# Side-chain changes in a minibinder against a clan AA aspartic protease

Our target is a clan AA aspartic protease from Sulfolobaceae.

Target sequence: MRIRAKINDLEDWFTIDTGFSGEIMVNYEIFDKIPFPTFNAGFVCITENECYAAFGKISTLRILGNEINTVVLWIPQLDENLIGEGALIKLGLVINYKDLNVLDP

Starting binder sequence: KVVVVLDAEATVESFKEYLSDLELDEVKRQKNIIIEAFNGGDEDVYKYVKKKLEEYYEERKAQ

Folding the sequences together gives this model.
Amino acid sequence: MRIRAKINDLEDWFTIDTGFSGEIMVNYEIFDKIPFPTFNAGFVCITENECYAAFGKISTLRILGNEINTVVLWIPQLDENLIGEGALIKLGLVINYKDLNVLDP
Amino acid sequence: KVVVVLDAEATVESFKEYLSDLELDEVKRQKNIIIEAFNGGDEDVYKYVKKKLEEYYEERKAQ
Repeated sequence: MRIRAKINDLEDWFTIDTGFSGEIMVNYEIFDKIPFPTFNAGFVCITENECYAAFGKISTLRILGNEINTVVLWIPQLDENLIGEGALIKLGLVINYKDLNVLDP
Repeated sequence: KVVVVLDAEATVESFKEYLSDLELDEVKRQKNIIIEAFNGGDEDVYKYVKKKLEEYYEERKAQ
């Protein structure tokens, strides 16, 4: 399931991935253009023993008419646009598996 | 499953470095933006970041 989201001034397709516990992950193209200095965001672990370095920036996130400031992650080894469980919880968004969409109740 | 393991200490040090080049009024504005970005996520990380950046701001005010 993919939706449109805007990070800073760049809009792209993001995959909804409830297996990602963070808020938002972006590819390098989006990450590089965020006007914020890169910080060390620790690690993203796929398994207990398989972890990758994560880098972070602070940016605005716009989804479904909502706008927040959020931590944005870039993990070079994954390099994907993902909306995680953390973002769904933070924004109170609902995944509708019957109609295969995301709702802002 | 993709689990985020955030290094809060290293993250805060990066924020302090960023804030160190700013004037006091801008430090106040930027720390609030940063703190709010962590609100709603991991509660322990949020509390740590908020505490450390508020302490940093108070240190800058006292200079």

Every structure and every effect on binding here is a computed estimate, presumably a sensible one, and none has been measured.

## Round 1

With aspartate 7 changed to glycine, the binder is predicted to hold the target less tightly. Asp7 sits in a binder loop, brushing the target's Asn40, Ala41 and Gly42, and glycine grazes only the last. Farther off, binder Ile34 gains target Ile58, while binder Ala37 loses target Asn69. Perhaps glycine makes the loop too flexible. The starting design remains the running best.

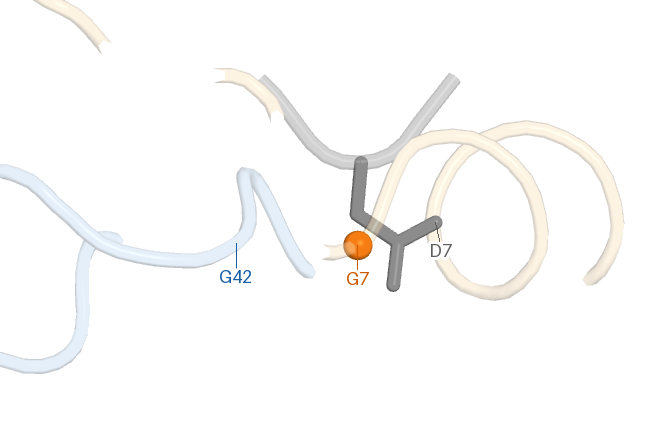
Aspartate 7 to glycine beside target Gly42, with the old side chain gray, the new one orange and the target blue. Throughout, dashed lines are the polar contacts of just the one model drawn; the description keeps to bonds found in a majority of the models.

## Round 2

Swap isoleucine 33 to arginine, and the modelled binding ends up much like that of the running best. From the binder's second helix, Ile33 only skims the target's Ile58 and Asn69. The longer arginine rests against the first and hydrogen-bonds to the second, but binder Asn39 loses its backbone hydrogen bond to target Lys90. Gain and loss may cancel, and we keep isoleucine.

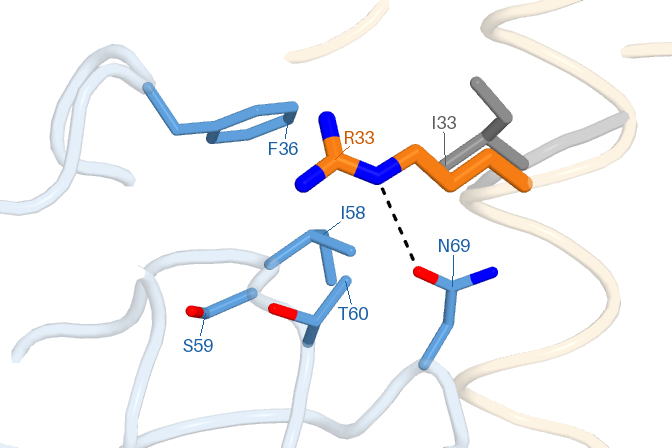
Isoleucine 33 to arginine, near target Phe36, Ile58 and Asn69.

## Round 3

Valine 2 to leucine and isoleucine 34 to arginine, placed in the running best, shift predicted binding very unfavorably. Binder Val2 normally lies against target Phe20 and Val44, and binder Ile34 against target Phe36. The variant cannot be placed reliably on the target. A charge in a nonpolar contact is a plausible cause, but we cannot separate the two changes, and neither stays.

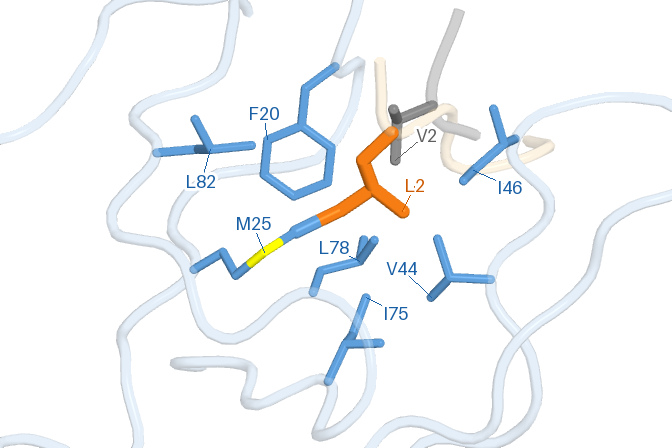
Valine 2 to leucine, among target Phe20, Val44, Ile46 and Leu82.

## Round 4

With phenylalanine 15 changed to aspartate and alanine 37 to leucine, the binder is expected to bind far less tightly, and its position becomes uncertain. Phe15, on the binder's first helix, spans target Phe36, Phe39 and Ile58. Ala37, on its second, fits against target Ile58, Asn69 and Thr70. Charging the first site or crowding the second could each do the damage.

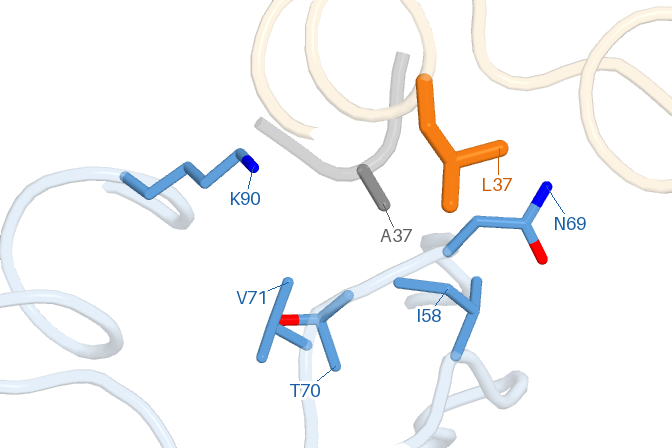
Alanine 37 to leucine, facing target Ile58, Asn69 and Thr70.

## Round 5

Swap leucine 6 to isoleucine and isoleucine 34 to serine, and we get a much weaker predicted binder, with no dependable bound arrangement. Leu6, on the binder's strand, hardly reaches target Ala41. A small polar serine may give up the contact of binder Ile34 with target Phe36, though the strand change could also contribute.

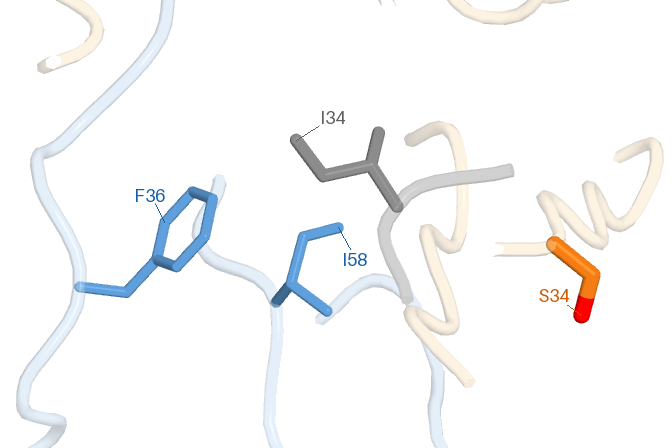
Isoleucine 34 to serine near target Phe36 and Ile58, with the variant overlaid on the earlier design's pose.

## Round 6

Aspartate 7 to tryptophan, introduced into the running best, moves computed binding unfavorably. The big ring does lie against target Asn40, Gly42 and Phe43, and binder Ile34 picks up target Ile58. But the binder's Lys1 and Ala37 lose the target's Gly19 and Asn69, respectively. Since both glycine and tryptophan fall short, aspartate may suit this loop for reasons beyond contact area.

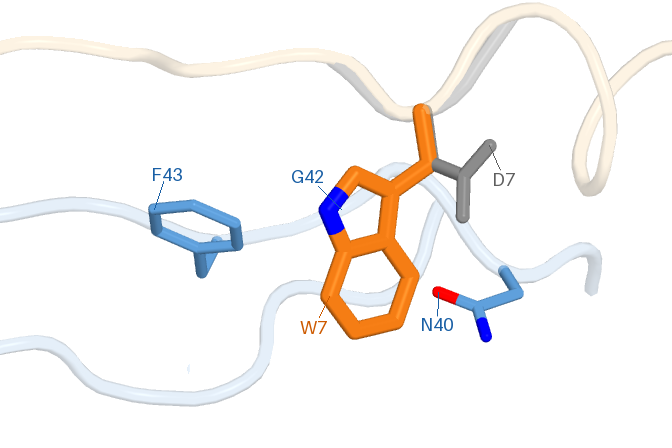
Aspartate 7 to tryptophan, beside target Asn40, Gly42 and Phe43.

## Round 7

With glutamate 36 changed to threonine, the binder is predicted to bind far less tightly, and no trustworthy complex emerges. Binder Glu36 only grazes target Asn69 and Lys90, so the contacts don't explain so large a drop. One possibility is that threonine, which branches close to the backbone, unsettles the second helix, and another is that the negative charge matters.

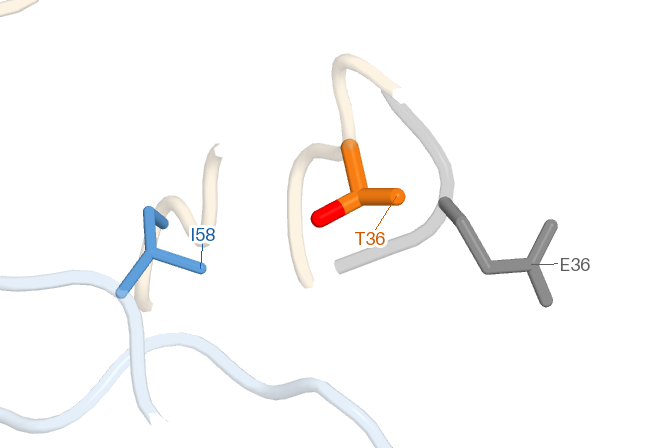
Glutamate 36 to threonine near target Ile58, with the variant overlaid on the earlier design's pose.

## Round 8

Swap glutamate 36 to histidine and glycine 41 to asparagine, and the binder comes out far weaker in the prediction. Again we have no reliable structure to read. Histidine removes the negative charge, as threonine does. Binder Gly41, in a loop just within reach of target Glu23, may also allow a turn that asparagine makes less easily. Either change could be responsible.

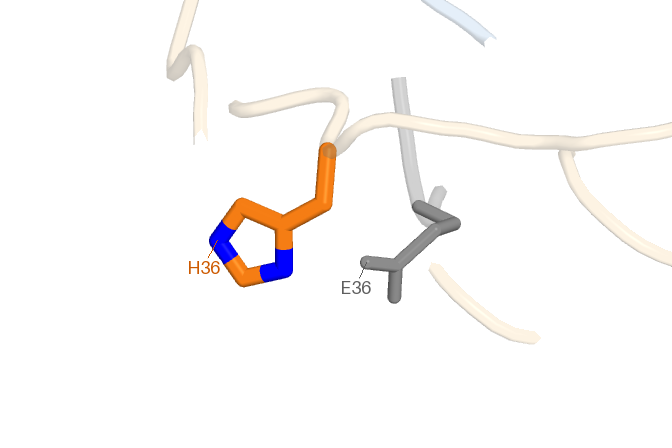
Glutamate 36 to histidine, with no target residue near enough to draw.

## Round 9

Alanine 37 to phenylalanine, placed in the running best, shifts predicted binding sharply for the worse and leaves the binding position unresolved. Look at how close binder Ala37 sits: it touches target Ile58, Asn69 and Thr70, while its backbone hydrogen-bonds to target Lys90. There is probably no room for a ring.

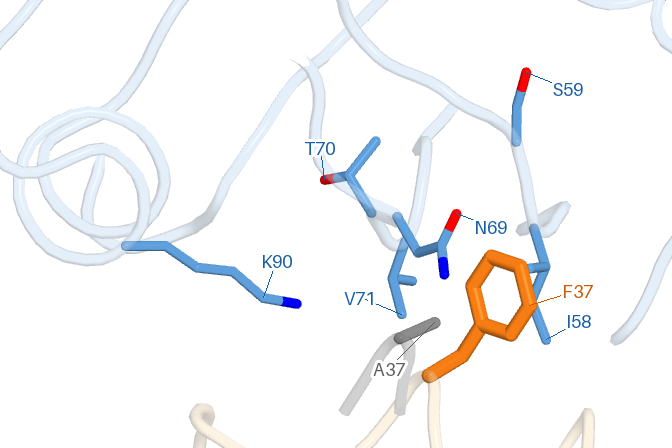
Alanine 37 to phenylalanine, among target Ile58, Asn69, Thr70 and Lys90.

## Round 10

With leucine 6 changed to phenylalanine, the binder is predicted to grip the target more tightly. Where leucine scarcely meets target Ala41, the ring settles against both Ala41 and Val71. Next door, binder Asp7 gains a backbone-to-backbone hydrogen bond with that same alanine, although binder Lys1 slips off target Gly19. The ring seems to fill spare nonpolar space and help seat the strand. This becomes the running best.

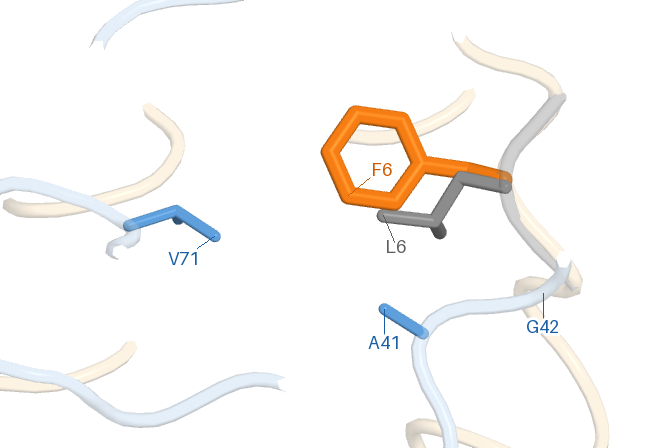
Leucine 6 to phenylalanine, beside target Ala41, Gly42 and Val71.

## Round 11

Swap lysine 1 to tyrosine, and we end up with a weaker predicted binder. At the binder's tip, Lys1 lightly brushes target Gly19, Cys45 and Ile46, whereas tyrosine lies against Gly19 alone. That firmer contact doesn't account for the decline. Lysine stays.

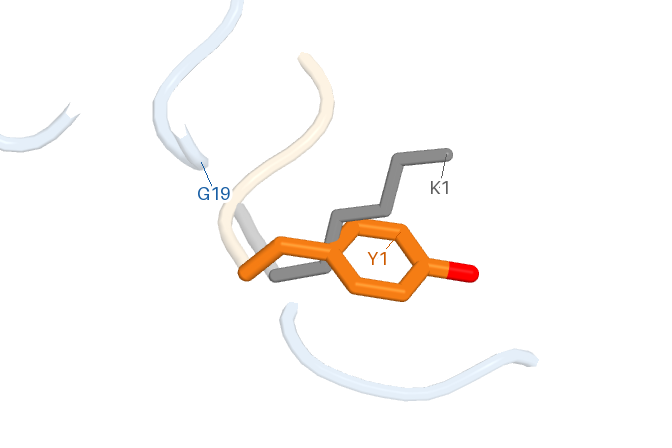
Lysine 1 to tyrosine, next to target Gly19.

## Round 12

Valine 2 to methionine, set into the running best, shifts modelled binding favorably. Both residues make backbone hydrogen bonds with target Gly19 and Ser21, and both nestle against target Phe20 and Val44, so the partners alone don't tell us why. A flexible, unbranched side chain may simply fit this greasy patch better. We carry Met2 forward with Phe6.

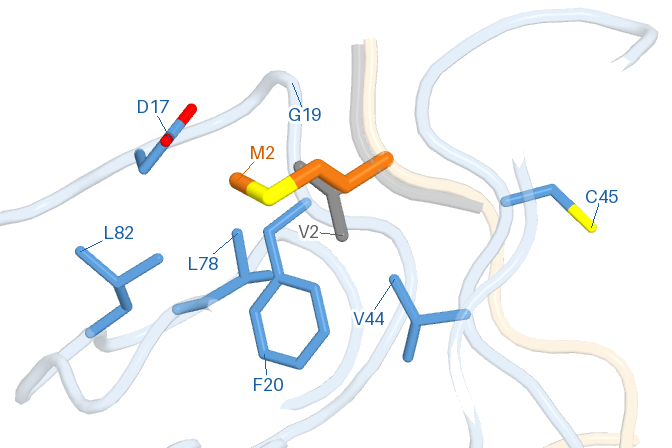
Valine 2 to methionine, among target Gly19, Phe20, Val44 and Leu82.

## Round 13

With valine 4 changed to aspartate and tyrosine 18 to valine, the binder is expected to bind much less tightly. On the binder's strand, aspartate adds hydrogen bonds to target Ser21 and Gly22 but gives up valine's packing with target Phe20 and Leu73. On its first helix, Val18 keeps target Pro37 and loses Phe36.

Binder Asp7 also loses its bond to target Ala41, while binder Asn39 gains one to target Lys90. The new hydrogen bonds apparently cannot repay the lost nonpolar contact, and neither change stays.

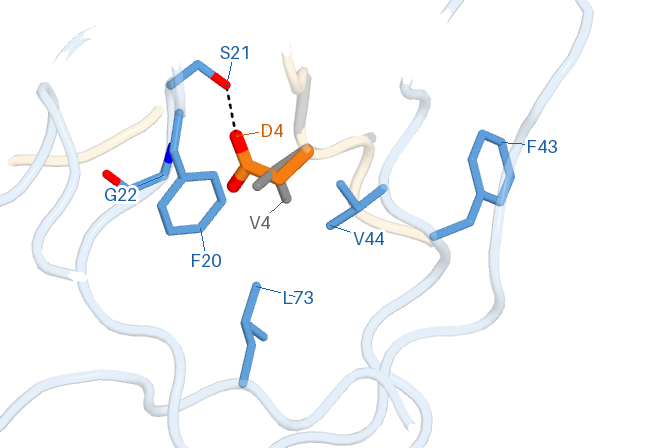
Valine 4 to aspartate, near target Phe20, Ser21, Gly22 and Leu73.

## Round 14

Swap valine 3 to threonine, and the binder is predicted to bind about like the running best. This strand position pairs with target Cys45, backbone to backbone, and threonine preserves that hydrogen bond. The two side chains have a similar shape and both suit strands, which is probably enough here. We keep valine.

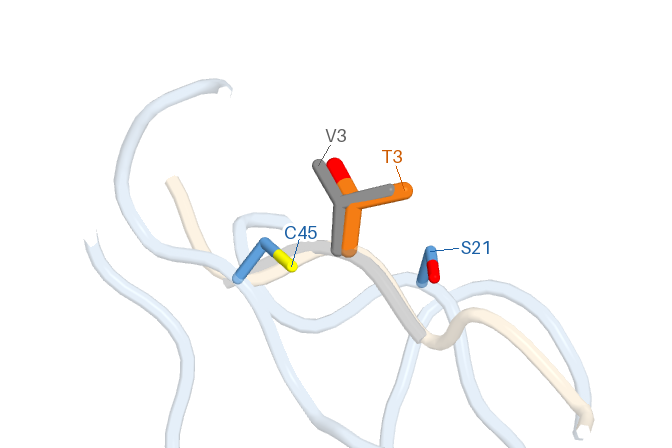
Valine 3 to threonine, beside target Ser21 and Cys45.

## Round 15

Valine 4 to phenylalanine and threonine 11 to alanine, placed in the running best, leave computed binding about where it is. Binder Phe4 keeps target Ser21 and Leu73, trading Phe20 for Gly22, Ala41 and Val44. Binder Ala11 still touches target Phe39 but lacks the hydroxyl that bonds to the backbone of target Asn40. Meanwhile, binder Met2 gains target Ile46, and binder Phe6 loses target Val71. These trades may balance, and the running best stands.

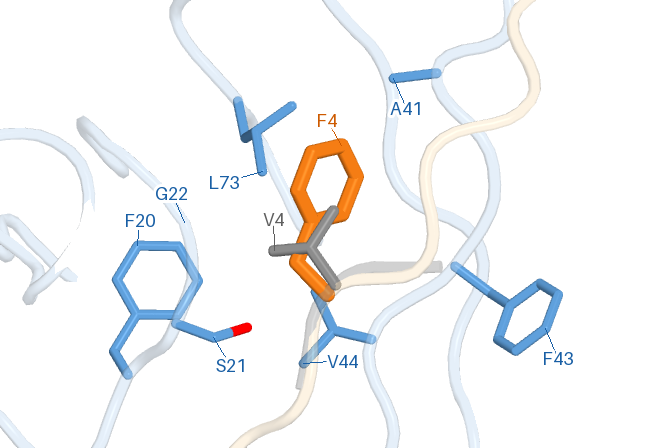
Valine 4 to phenylalanine, among target Phe20, Ala41, Val44 and Leu73.

## Round 16

With alanine 37 changed to lysine, the modelled binder holds on less tightly. Lysine lies along target Phe36 and Ile58, giving up Asn69, Thr70 and the bond to Lys90.

The effect spreads. Binder Thr11 and Ser14 gain hydrogen bonds to the backbone of target Asn40, but binder Phe38 moves from target Val71 to Ile58, and the binder's Phe6 and Tyr18 lose the target's Ala41 and Phe36, respectively. As with the other replacements here, size looks like the trouble.

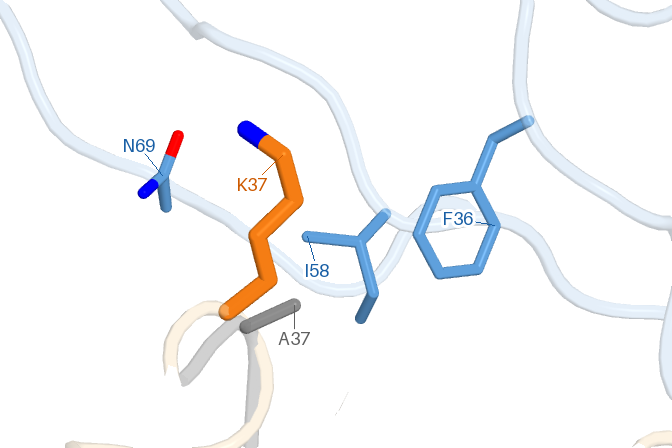
Alanine 37 to lysine near target Phe36, Ile58 and Asn69, with the old binder overlaid on the new pose.

## Round 17

Swap serine 14 to aspartate and glutamate 36 to aspartate, and the result is a stronger predicted binder. Binder Asp14 keeps serine's contact with target Phe39 and adds a hydrogen bond to the backbone of target Asn40. Binder Asp36, shorter than glutamate but still negative, now hydrogen-bonds to target Asn69.

The backbone of binder Asn39 also bonds to target Lys90, while binder Phe6 loses target Ala41. Each helix gains a polar anchor, so we cannot credit either alone. Both changes join the running best.

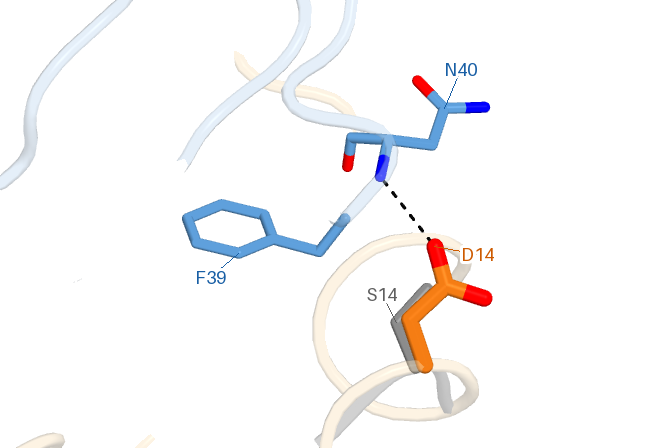
Serine 14 to aspartate, beside target Phe39 and Asn40.

## Round 18

Tyrosine 18 to tryptophan, put into the running best, leaves predicted binding essentially unchanged. Either ring covers target Phe36 and Pro37, and with tryptophan, binder Phe15 loses target Ile58. The larger ring seems to offer nothing extra, so tyrosine stays.

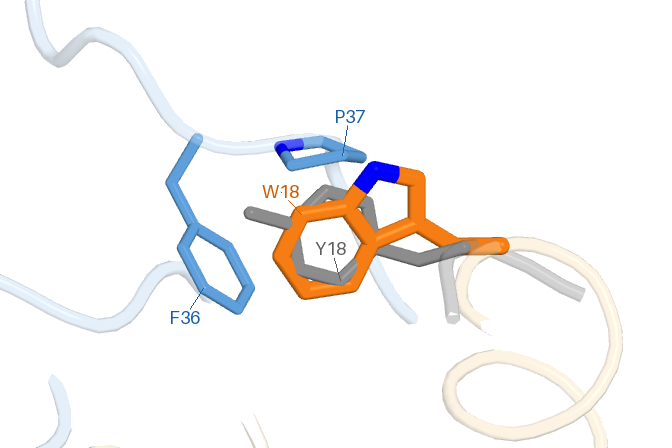
Tyrosine 18 to tryptophan, against target Phe36 and Pro37.

## What this target wants

The best design overall comes from round 17. It carries Met2, Phe6, Asp14 and Asp36, and it is predicted to bind far better than the start, with a confidently modelled interface.

Final binder sequence: KMVVVFDAEATVEDFKEYLSDLELDEVKRQKNIIIDAFNGGDEDVYKYVKKKLEEYYEERKAQ

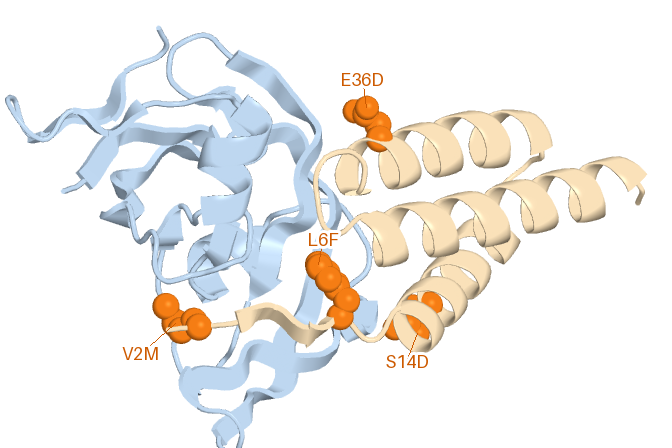
The whole final complex, with the target pale blue, the binder pale orange and the side chains that differ from the start as orange spheres.

So what do the predictions favor? First, they favor an extended binder segment whose backbone pairs with target Gly19, Ser21, Ala41, Phe43 and Cys45, supported by nonpolar side chains. In the final complex, binder Met2 reaches target Phe20, Val44, Ile46 and Leu82, binder Val4 meets target Phe20 and Leu73, and binder Phe6 covers target Val71. Binder position 3 accepts valine or threonine.

Second, they favor hydrophobic cover around target Phe36, supplied by the binder's Phe15, Ile34 and an aromatic ring at position 18. Alongside it, the pair of aspartates at binder positions 14 and 36 provides hydrogen bonds to target Asn40 and Asn69.

Finally, they favor keeping binder Ala37 small and leaving binder Lys1 and Asp7 in place. They argue against removing the acid at binder position 36, and against polar or charged residues at binder positions 4, 15 and 34, although that last warning rests entirely on paired changes.